# Substitutions in a minibinder against SecB

The surface this binder covers on SecB, a preprotein translocase subunit from Eubacteriales, takes in the edge of a β-strand, a largely nonpolar patch on the neighbouring helices, and the N-terminus. The binder has 93 residues, with five strands and one helix.

Target sequence: MKLDKKHYHSIQLKKIQLISLKSTYNESNEGLEGNVPLSISLKNAGEVTDRNKGVCYLQVNIGSENKESELFNVEIVYKGFCESSVDISEKDLKFYLEVQSIPMLWAYARESINNIIVKMGLPPIILPAVNINEIIGEIIREDKMKED

Starting binder: DDERIYIDEEGEDYRLELYMERDDDGKVRMEMYLYLEDGIFSAKAEYDDDDDDSEIDVSARFQDLDGSNSLEQLVDNLLDFLDFFLFFFFDFL

In silico complex, binder last:
Amino acid sequence: MKLDKKHYHSIQLKKIQLISLKSTYNESNEGLEGNVPLSISLKNAGEVTDRNKGVCYLQVNIGSENKESELFNVEIVYKGFCESSVDISEKDLKFYLEVQSIPMLWAYARESINNIIVKMGLPPIILPAVNINEIIGEIIREDKMKED
Amino acid sequence: DDERIYIDEEGEDYRLELYMERDDDGKVRMEMYLYLEDGIFSAKAEYDDDDDDSEIDVSARFQDLDGSNSLEQLVDNLLDFLDFFLFFFFDFL
Repeated sequence: MKLDKKHYHSIQLKKIQLISLKSTYNESNEGLEGNVPLSISLKNAGEVTDRNKGVCYLQVNIGSENKESELFNVEIVYKGFCESSVDISEKDLKFYLEVQSIPMLWAYARESINNIIVKMGLPPIILPAVNINEIIGEIIREDKMKED
Repeated sequence: DDERIYIDEEGEDYRLELYMERDDDGKVRMEMYLYLEDGIFSAKAEYDDDDDDSEIDVSARFQDLDGSNSLEQLVDNLLDFLDFFLFFFFDFL
């Protein structure tokens, strides 16, 4: 049973607020080469604050799985303020806020993370590497033709 | 409704594995692995609708296999991969 999305067009993100930004660059771990995995995690929340109104939150953390060799860490929290132009039950609105917090706020969080990483002064390296966006585009076009 | 989807797709420069599951209780789980010559991206997400508090857990990681990428490139690639993963997850959800 898929989610009922009938109200999604009626609910609008009215305001976005950066709540918290914490970043650290660990100079002592510079030059630690090799296979250092990067990881990212997202945590959501949603809360109804009034009739047809609520807030959502997105927390993003990016860094190394191995804290002892971690070169950098960024934690960012965004808050979104949403309103529905039509009457919606508190349950349906809370559900929307919880489910849609990530798609609504992710682009803002990723833009902020990109800006912070650039400010850490890491030089770009030009490589003859596979463009992940081109691969993603190819997969999307073909995947729409393949289902179980 | 019970629903399980597995996709294993191989192109010229990549291999993609995607597992998606929805059980009778409405819990959704998705796992994606994108294998490239120079690295492996993985992501997973879980949605639980058992109680009044719906929760989504998402994580992703990148393992650089040849060590030639700059940190900026690794972060950009991980963010692009996660954006792609989230597109599939929220479309399935």

All structures and binding effects described here are computed predictions, not measurements.

At the start, the binder's fifth strand pairs with target L38, I40 and L42, while its helix lies across target I102, W106 and R110. Each mutant is compared with the parent, the best design up to that point.

## L16I/L78R/D80N

What does L16I/L78R/D80N do to the starting design?

It brings a large predicted loss. Binder L78 rests against target L38, S39 and I40, whereas arginine reaches only L38, probably a poor setting for a charge. D80N gives up a salt bridge to target R110, and L16I trades target I139 for I135 and I136.

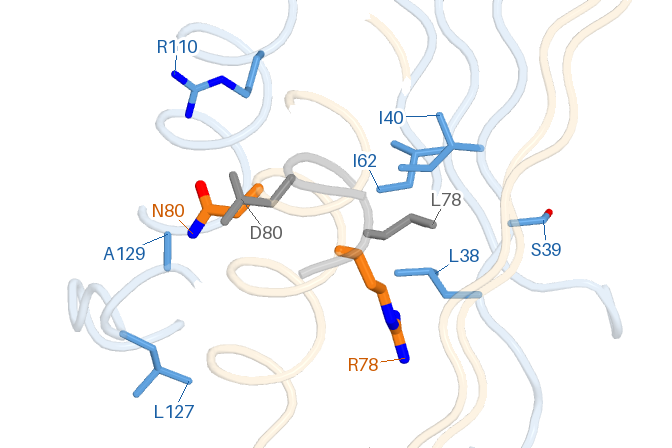
D80N and L78R near target L38, I40 and R110, with old side chains in gray, new ones in orange and target residues in blue. Each close-up shows one of several predicted models, with close polar atoms joined by dashes; a bond that most other predictions lack is treated as absent in the text.

## I5R/R61E/D83Y

How does I5R/R61E/D83Y fare?

The result is a predicted loss. R61E turns a salt bridge with target E65 into a meeting of two negative charges, and D83Y drops a hydrogen bond to target W106. A new salt bridge from binder R5 to target E147 apparently cannot compensate.

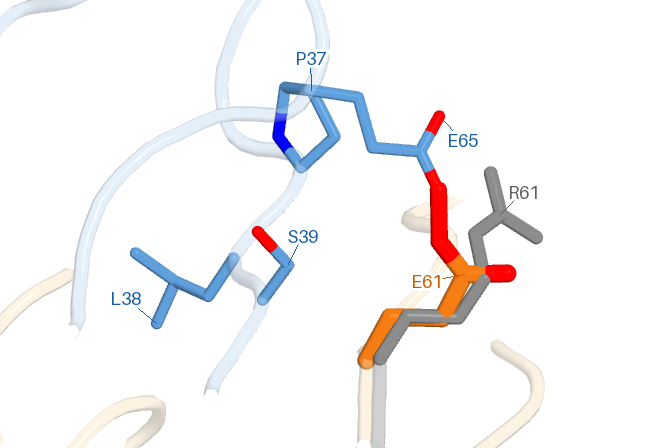
R61E beside target P37, S39 and E65.

## F62Y/Q63Y/D64P

What follows from F62Y/Q63Y/D64P?

A predicted gain follows, and this mutant becomes the parent. Binder Q63 and D64 only graze target N35, but as the binder resettles, Y63 meets target P37 and I135, and P64 meets target L127. Y62 keeps the backbone pairing with target L38. The added nonpolar contact may help, though no single substitution can be credited.

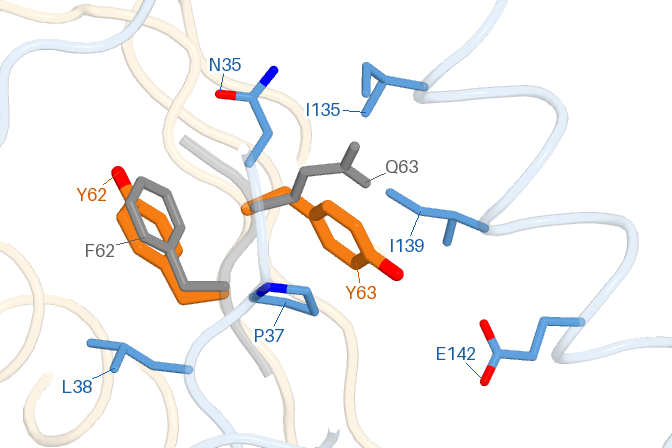
Q63Y and F62Y near target P37, L38 and I135, with the old binder overlaid on the new pose.

## S54I/G67L/V75M

What is the effect of S54I/G67L/V75M?

The predicted loss is large. S54I loses a backbone hydrogen bond to target E98. Binder V75 touches target I62, F72 and I117, but the longer methionine keeps only I62, and L67 finds no lasting partner. The binder moves and its pairing with target I40 and L42 breaks, a likely source of the damage.

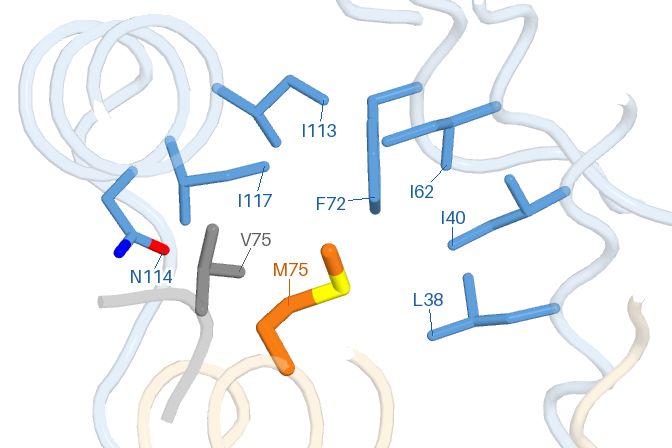
V75M among target I62, F72 and I117.

## R29T/I56T/E72K

Where does R29T/I56T/E72K leave binding?

It gives a predicted loss. Binder I56 lies against target V99 and I102, while the smaller, polar threonine holds only I102, suggesting that this spot favors a hydrocarbon side chain. E72K swaps target I117 for V118, and position 29 makes no regular contact either way.

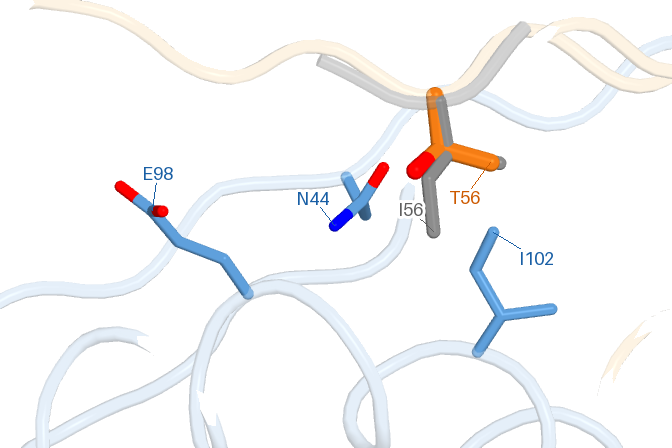
I56T near target E98 and I102, with the old binder overlaid on the new pose.

## R61H/Y62I/Y63E

What happens with R61H/Y62I/Y63E?

Predicted binding is essentially unchanged, and the parent stays. Binder H61 replaces salt bridges to target E65 and E142 with hydrogen bonds to target S39 and the L38 backbone. Binder I62 preserves the strand pairing, while E63 keeps target P37 but loses I135. These exchanges seem to balance.

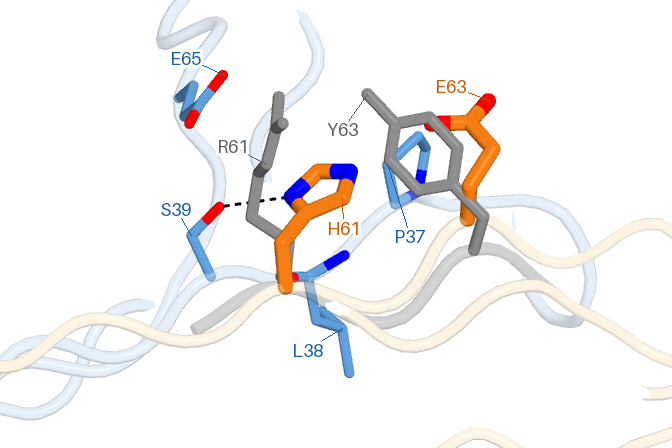
R61H and Y63E by target P37, L38, S39 and E65, with the old binder overlaid on the new pose.

## S54Y/A60I/V75M

What does S54Y/A60I/V75M yield?

It yields a large predicted loss, with no reliable placement of the binder from which to read new contacts. In the parent, S54 sits against target F95 and E98, A60 pairs with target I40, and V75 meets target F72. All three grow, so crowding is plausible but unconfirmed.

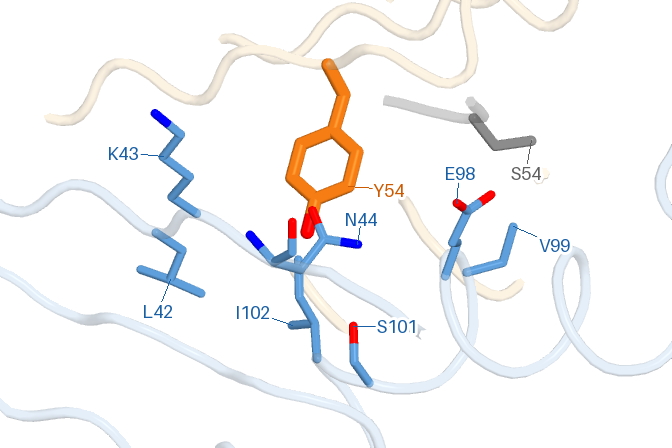
S54Y near target N44, E98 and V99, with the mutant overlaid on the parent's pose.

## K27R/L74A/L79R

How does K27R/L74A/L79R compare with the parent?

The comparison shows a predicted loss. Binder L79 leans on target W106 and R110. Arginine there gains a hydrogen bond to target N114 but leaves W106 and brings a positive charge up to R110, probably a poor trade. Position 74 makes only slight contact, and position 27 none that persists.

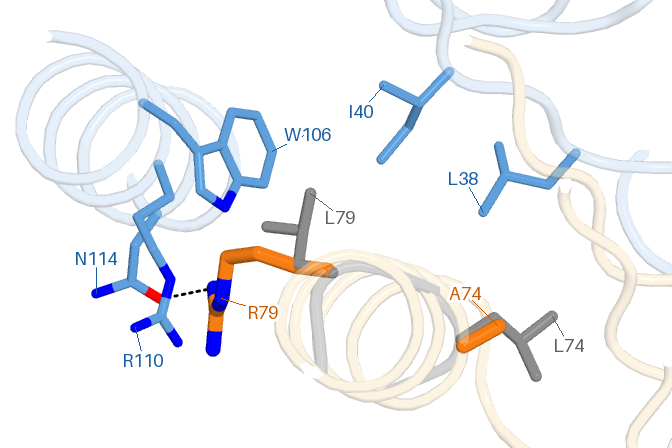
L79R and L74A near target L38, W106, R110 and N114, with the old binder overlaid on the new pose.

## E31M/D53S/E72A

What comes of E31M/D53S/E72A?

A large loss is predicted. D53S removes a salt bridge to target K94, along with a possible repulsion from target E98. E72A gives up contact with target I117, and position 31 stays off the interface. The binder shifts, but these modest contact changes do not explain the size of the loss.

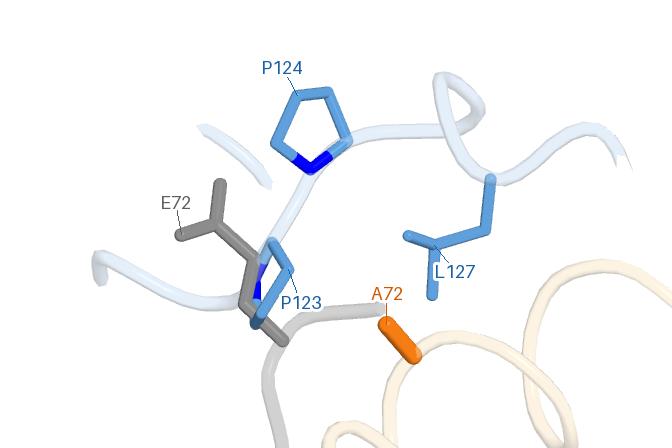
E72A near target P123, P124 and L127, with the old binder overlaid on the new pose.

## Y47S/V75L/D76L

What difference does Y47S/V75L/D76L make?

It amounts to a predicted loss. Y47S removes a ring that rests on target F95, and V75L keeps target F72 and I117 but loses I62. Position 76 only brushes target R110 and N114 in either form. Reduced nonpolar contact may be responsible.

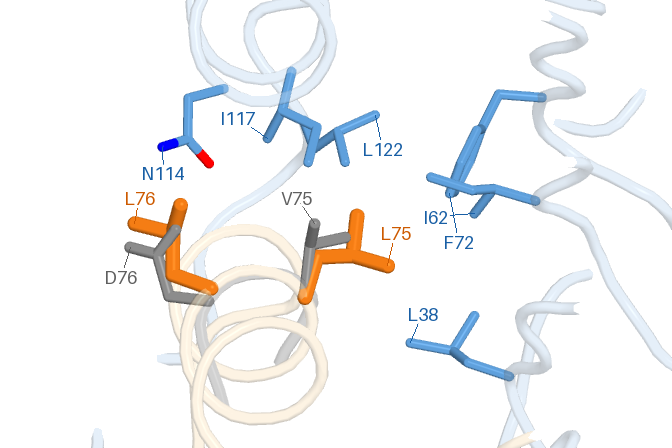
V75L and D76L near target I62, F72, N114 and I117, with the old binder overlaid on the new pose.

## R29D/Y33K/L93E

How does binding respond to R29D/Y33K/L93E?

It suffers a large predicted loss. Binder L93 lies against target L3 and pairs with its backbone, and glutamate does neither. Y33K loses target I139, while position 29 remains away from the target. Putting charges in place of two hydrophobic contacts is the likeliest cause.

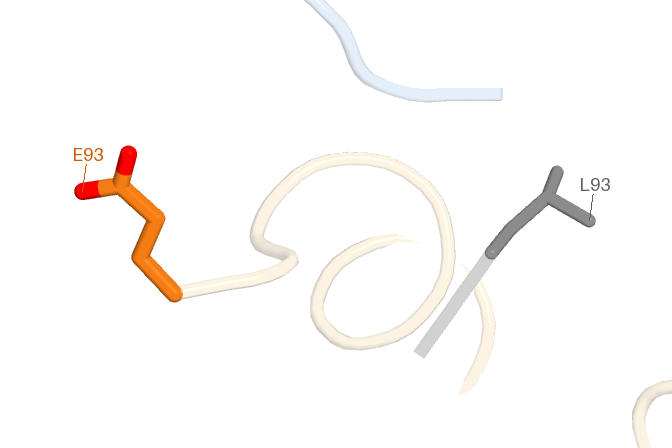
L93E, with the old binder overlaid on the new pose and no target residue near enough to draw.

## D53H/V58I/F87E

What does D53H/V58I/F87E bring?

It brings a predicted gain and becomes the parent. Binder I58 keeps the backbone pairing with target L42, and its extra carbon plausibly fills space, since it now touches target L42 and I102. D53H sheds both the salt bridge to target K94 and the repulsion from E98, so that bridge appears dispensable. Position 87 has no stable contact. The three effects cannot be separated.

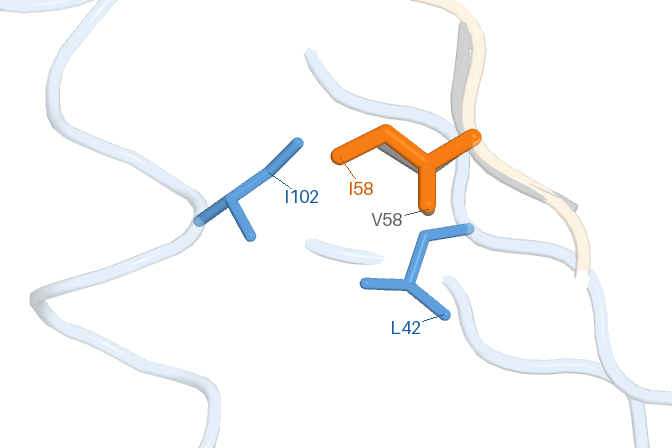
V58I against target L42 and I102, with the old binder overlaid on the new pose.

## I58E/L65A/F90A

How does I58E/L65A/F90A turn out?

The outcome is a large predicted loss. Binder E58 still pairs with the target backbone but loses the side-chain contacts with L42 and I102. F90A strips a ring from target V99, I102 and P103, and L65A loses a backbone hydrogen bond to target N35. The hydrophobic patch around target I102 probably suffers from both the charge and the gap.

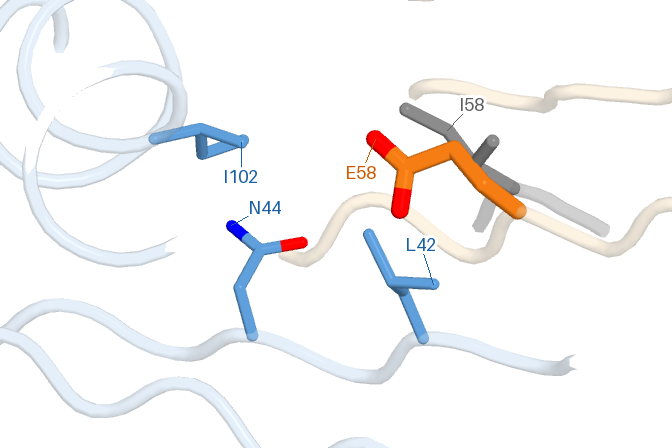
I58E near target L42, N44 and I102.

## G26S/D83H/F90Y

What is the result of G26S/D83H/F90Y?

This is a large predicted loss, and the complex is too uncertain to interpret. In the parent, D83 forms a salt bridge with target R110, which histidine is unlikely to replace. F90Y adds a hydroxyl to a ring in nonpolar surroundings, and G26 only skims target M1. Any of the three could contribute.

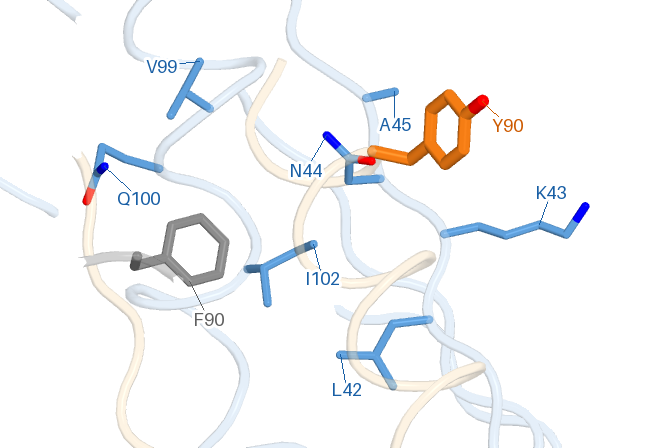
F90Y near target L42, V99 and I102, with the mutant overlaid on the parent's pose.

## Y62I/V75F/L79Q

What does Y62I/V75F/L79Q do?

It produces a large predicted loss. Binder F75 leaves target F72 and I117 for I40, I62, W106, R110 and I113, so a wider reach need not mean a better fit. Binder Q79 keeps target W106 but loses R110. Binder I62 retains its strand pairing and was tolerated in R61H/Y62I/Y63E, which points toward the helix substitutions.

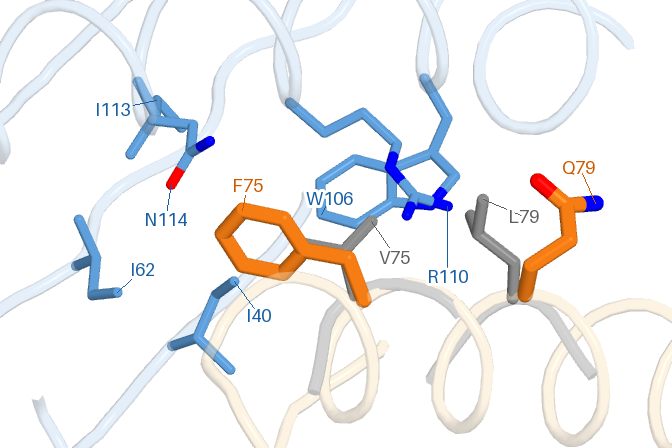
V75F and L79Q among target I40, I62, W106 and R110, with the old binder overlaid on the new pose.

## S54A/L65F/L78K

Where does S54A/L65F/L78K stand against the parent?

It shows a predicted loss. Binder L78 contacts target L38, S39, I40 and I62, but lysine, like arginine earlier, keeps only L38, again suggesting that a charge fits badly. L65F loses the hydrogen bond to target N35, while S54A preserves the one to target E98.

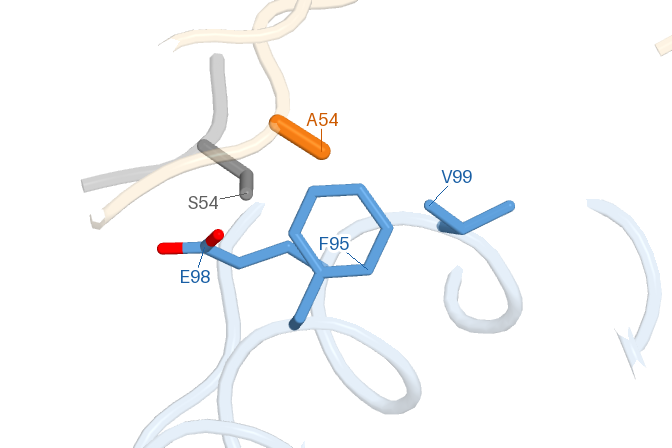
S54A beside target F95, E98 and V99.

## L16K/L79W/D91N

What is the outcome of L16K/L79W/D91N?

The prediction is a large loss. Binder W79 keeps target W106 but exchanges R110 for L127, and its bulk may be what displaces the binder. L16K and D91N lose only faint contacts, with target I139 and with target K2 and K5 respectively. L16K could also disturb the binder's own fold.

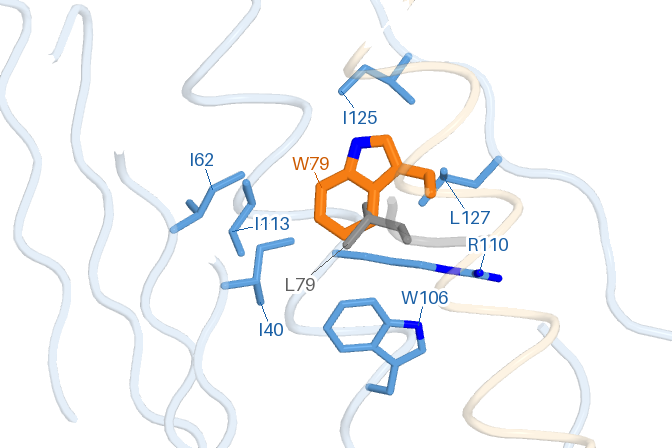
L79W near target W106, R110 and L127.

## The design as a whole

The best design carries F62Y/Q63Y/D64P and D53H/V58I/F87E. It shows a large predicted gain over the start, and its interface is modelled with confidence.

Final binder: DDERIYIDEEGEDYRLELYMERDDDGKVRMEMYLYLEDGIFSAKAEYDDDDDHSEIDISARYYPLDGSNSLEQLVDNLLDFLDFFLEFFFDFL

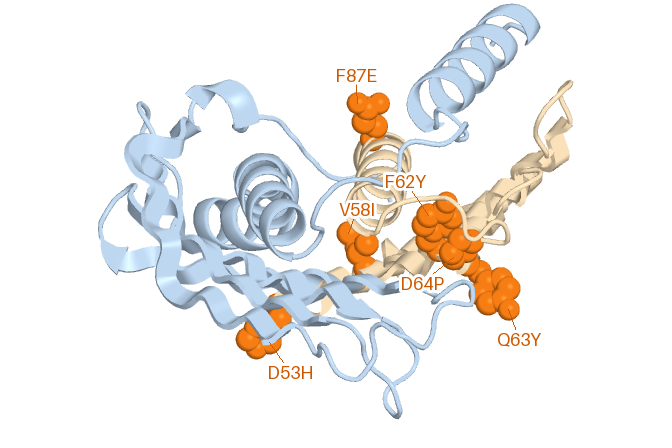
The final complex, with the target in pale blue, the binder in pale orange and side chains that differ from the start as orange spheres.

## What does this target want from a binder?

The predictions favor a strand whose backbone at binder positions 58, 60 and 62 pairs with target L42, I40 and L38. Along it, they favor isoleucine at 56 and 58 near target I102, and a small residue at 54. Positions 61 to 63 allow more variety, although the mutant placing glutamate at 61, beside target E65, shows a predicted loss.

On the binder's helix, the favored side chains are hydrophobic and closely sized: V75 against target F72 and I117, L78 against target L38 and I40, L79 against target W106, and F90 against target V99, I102 and P103. Binder L82, F84 and L86 add nonpolar contact but are never varied. Aspartate at 83 suits target R110, and leucine at 93 holds target L3.

The predictions argue against polar or charged residues at binder positions 56, 58, 78, 79 and 93, extra bulk at 54, 75 and 79, and replacing D83 or F90. Because every mutant combines three substitutions, these preferences are inferences, strongest at 75, 78 and 79, where different replacements repeatedly accompany predicted losses.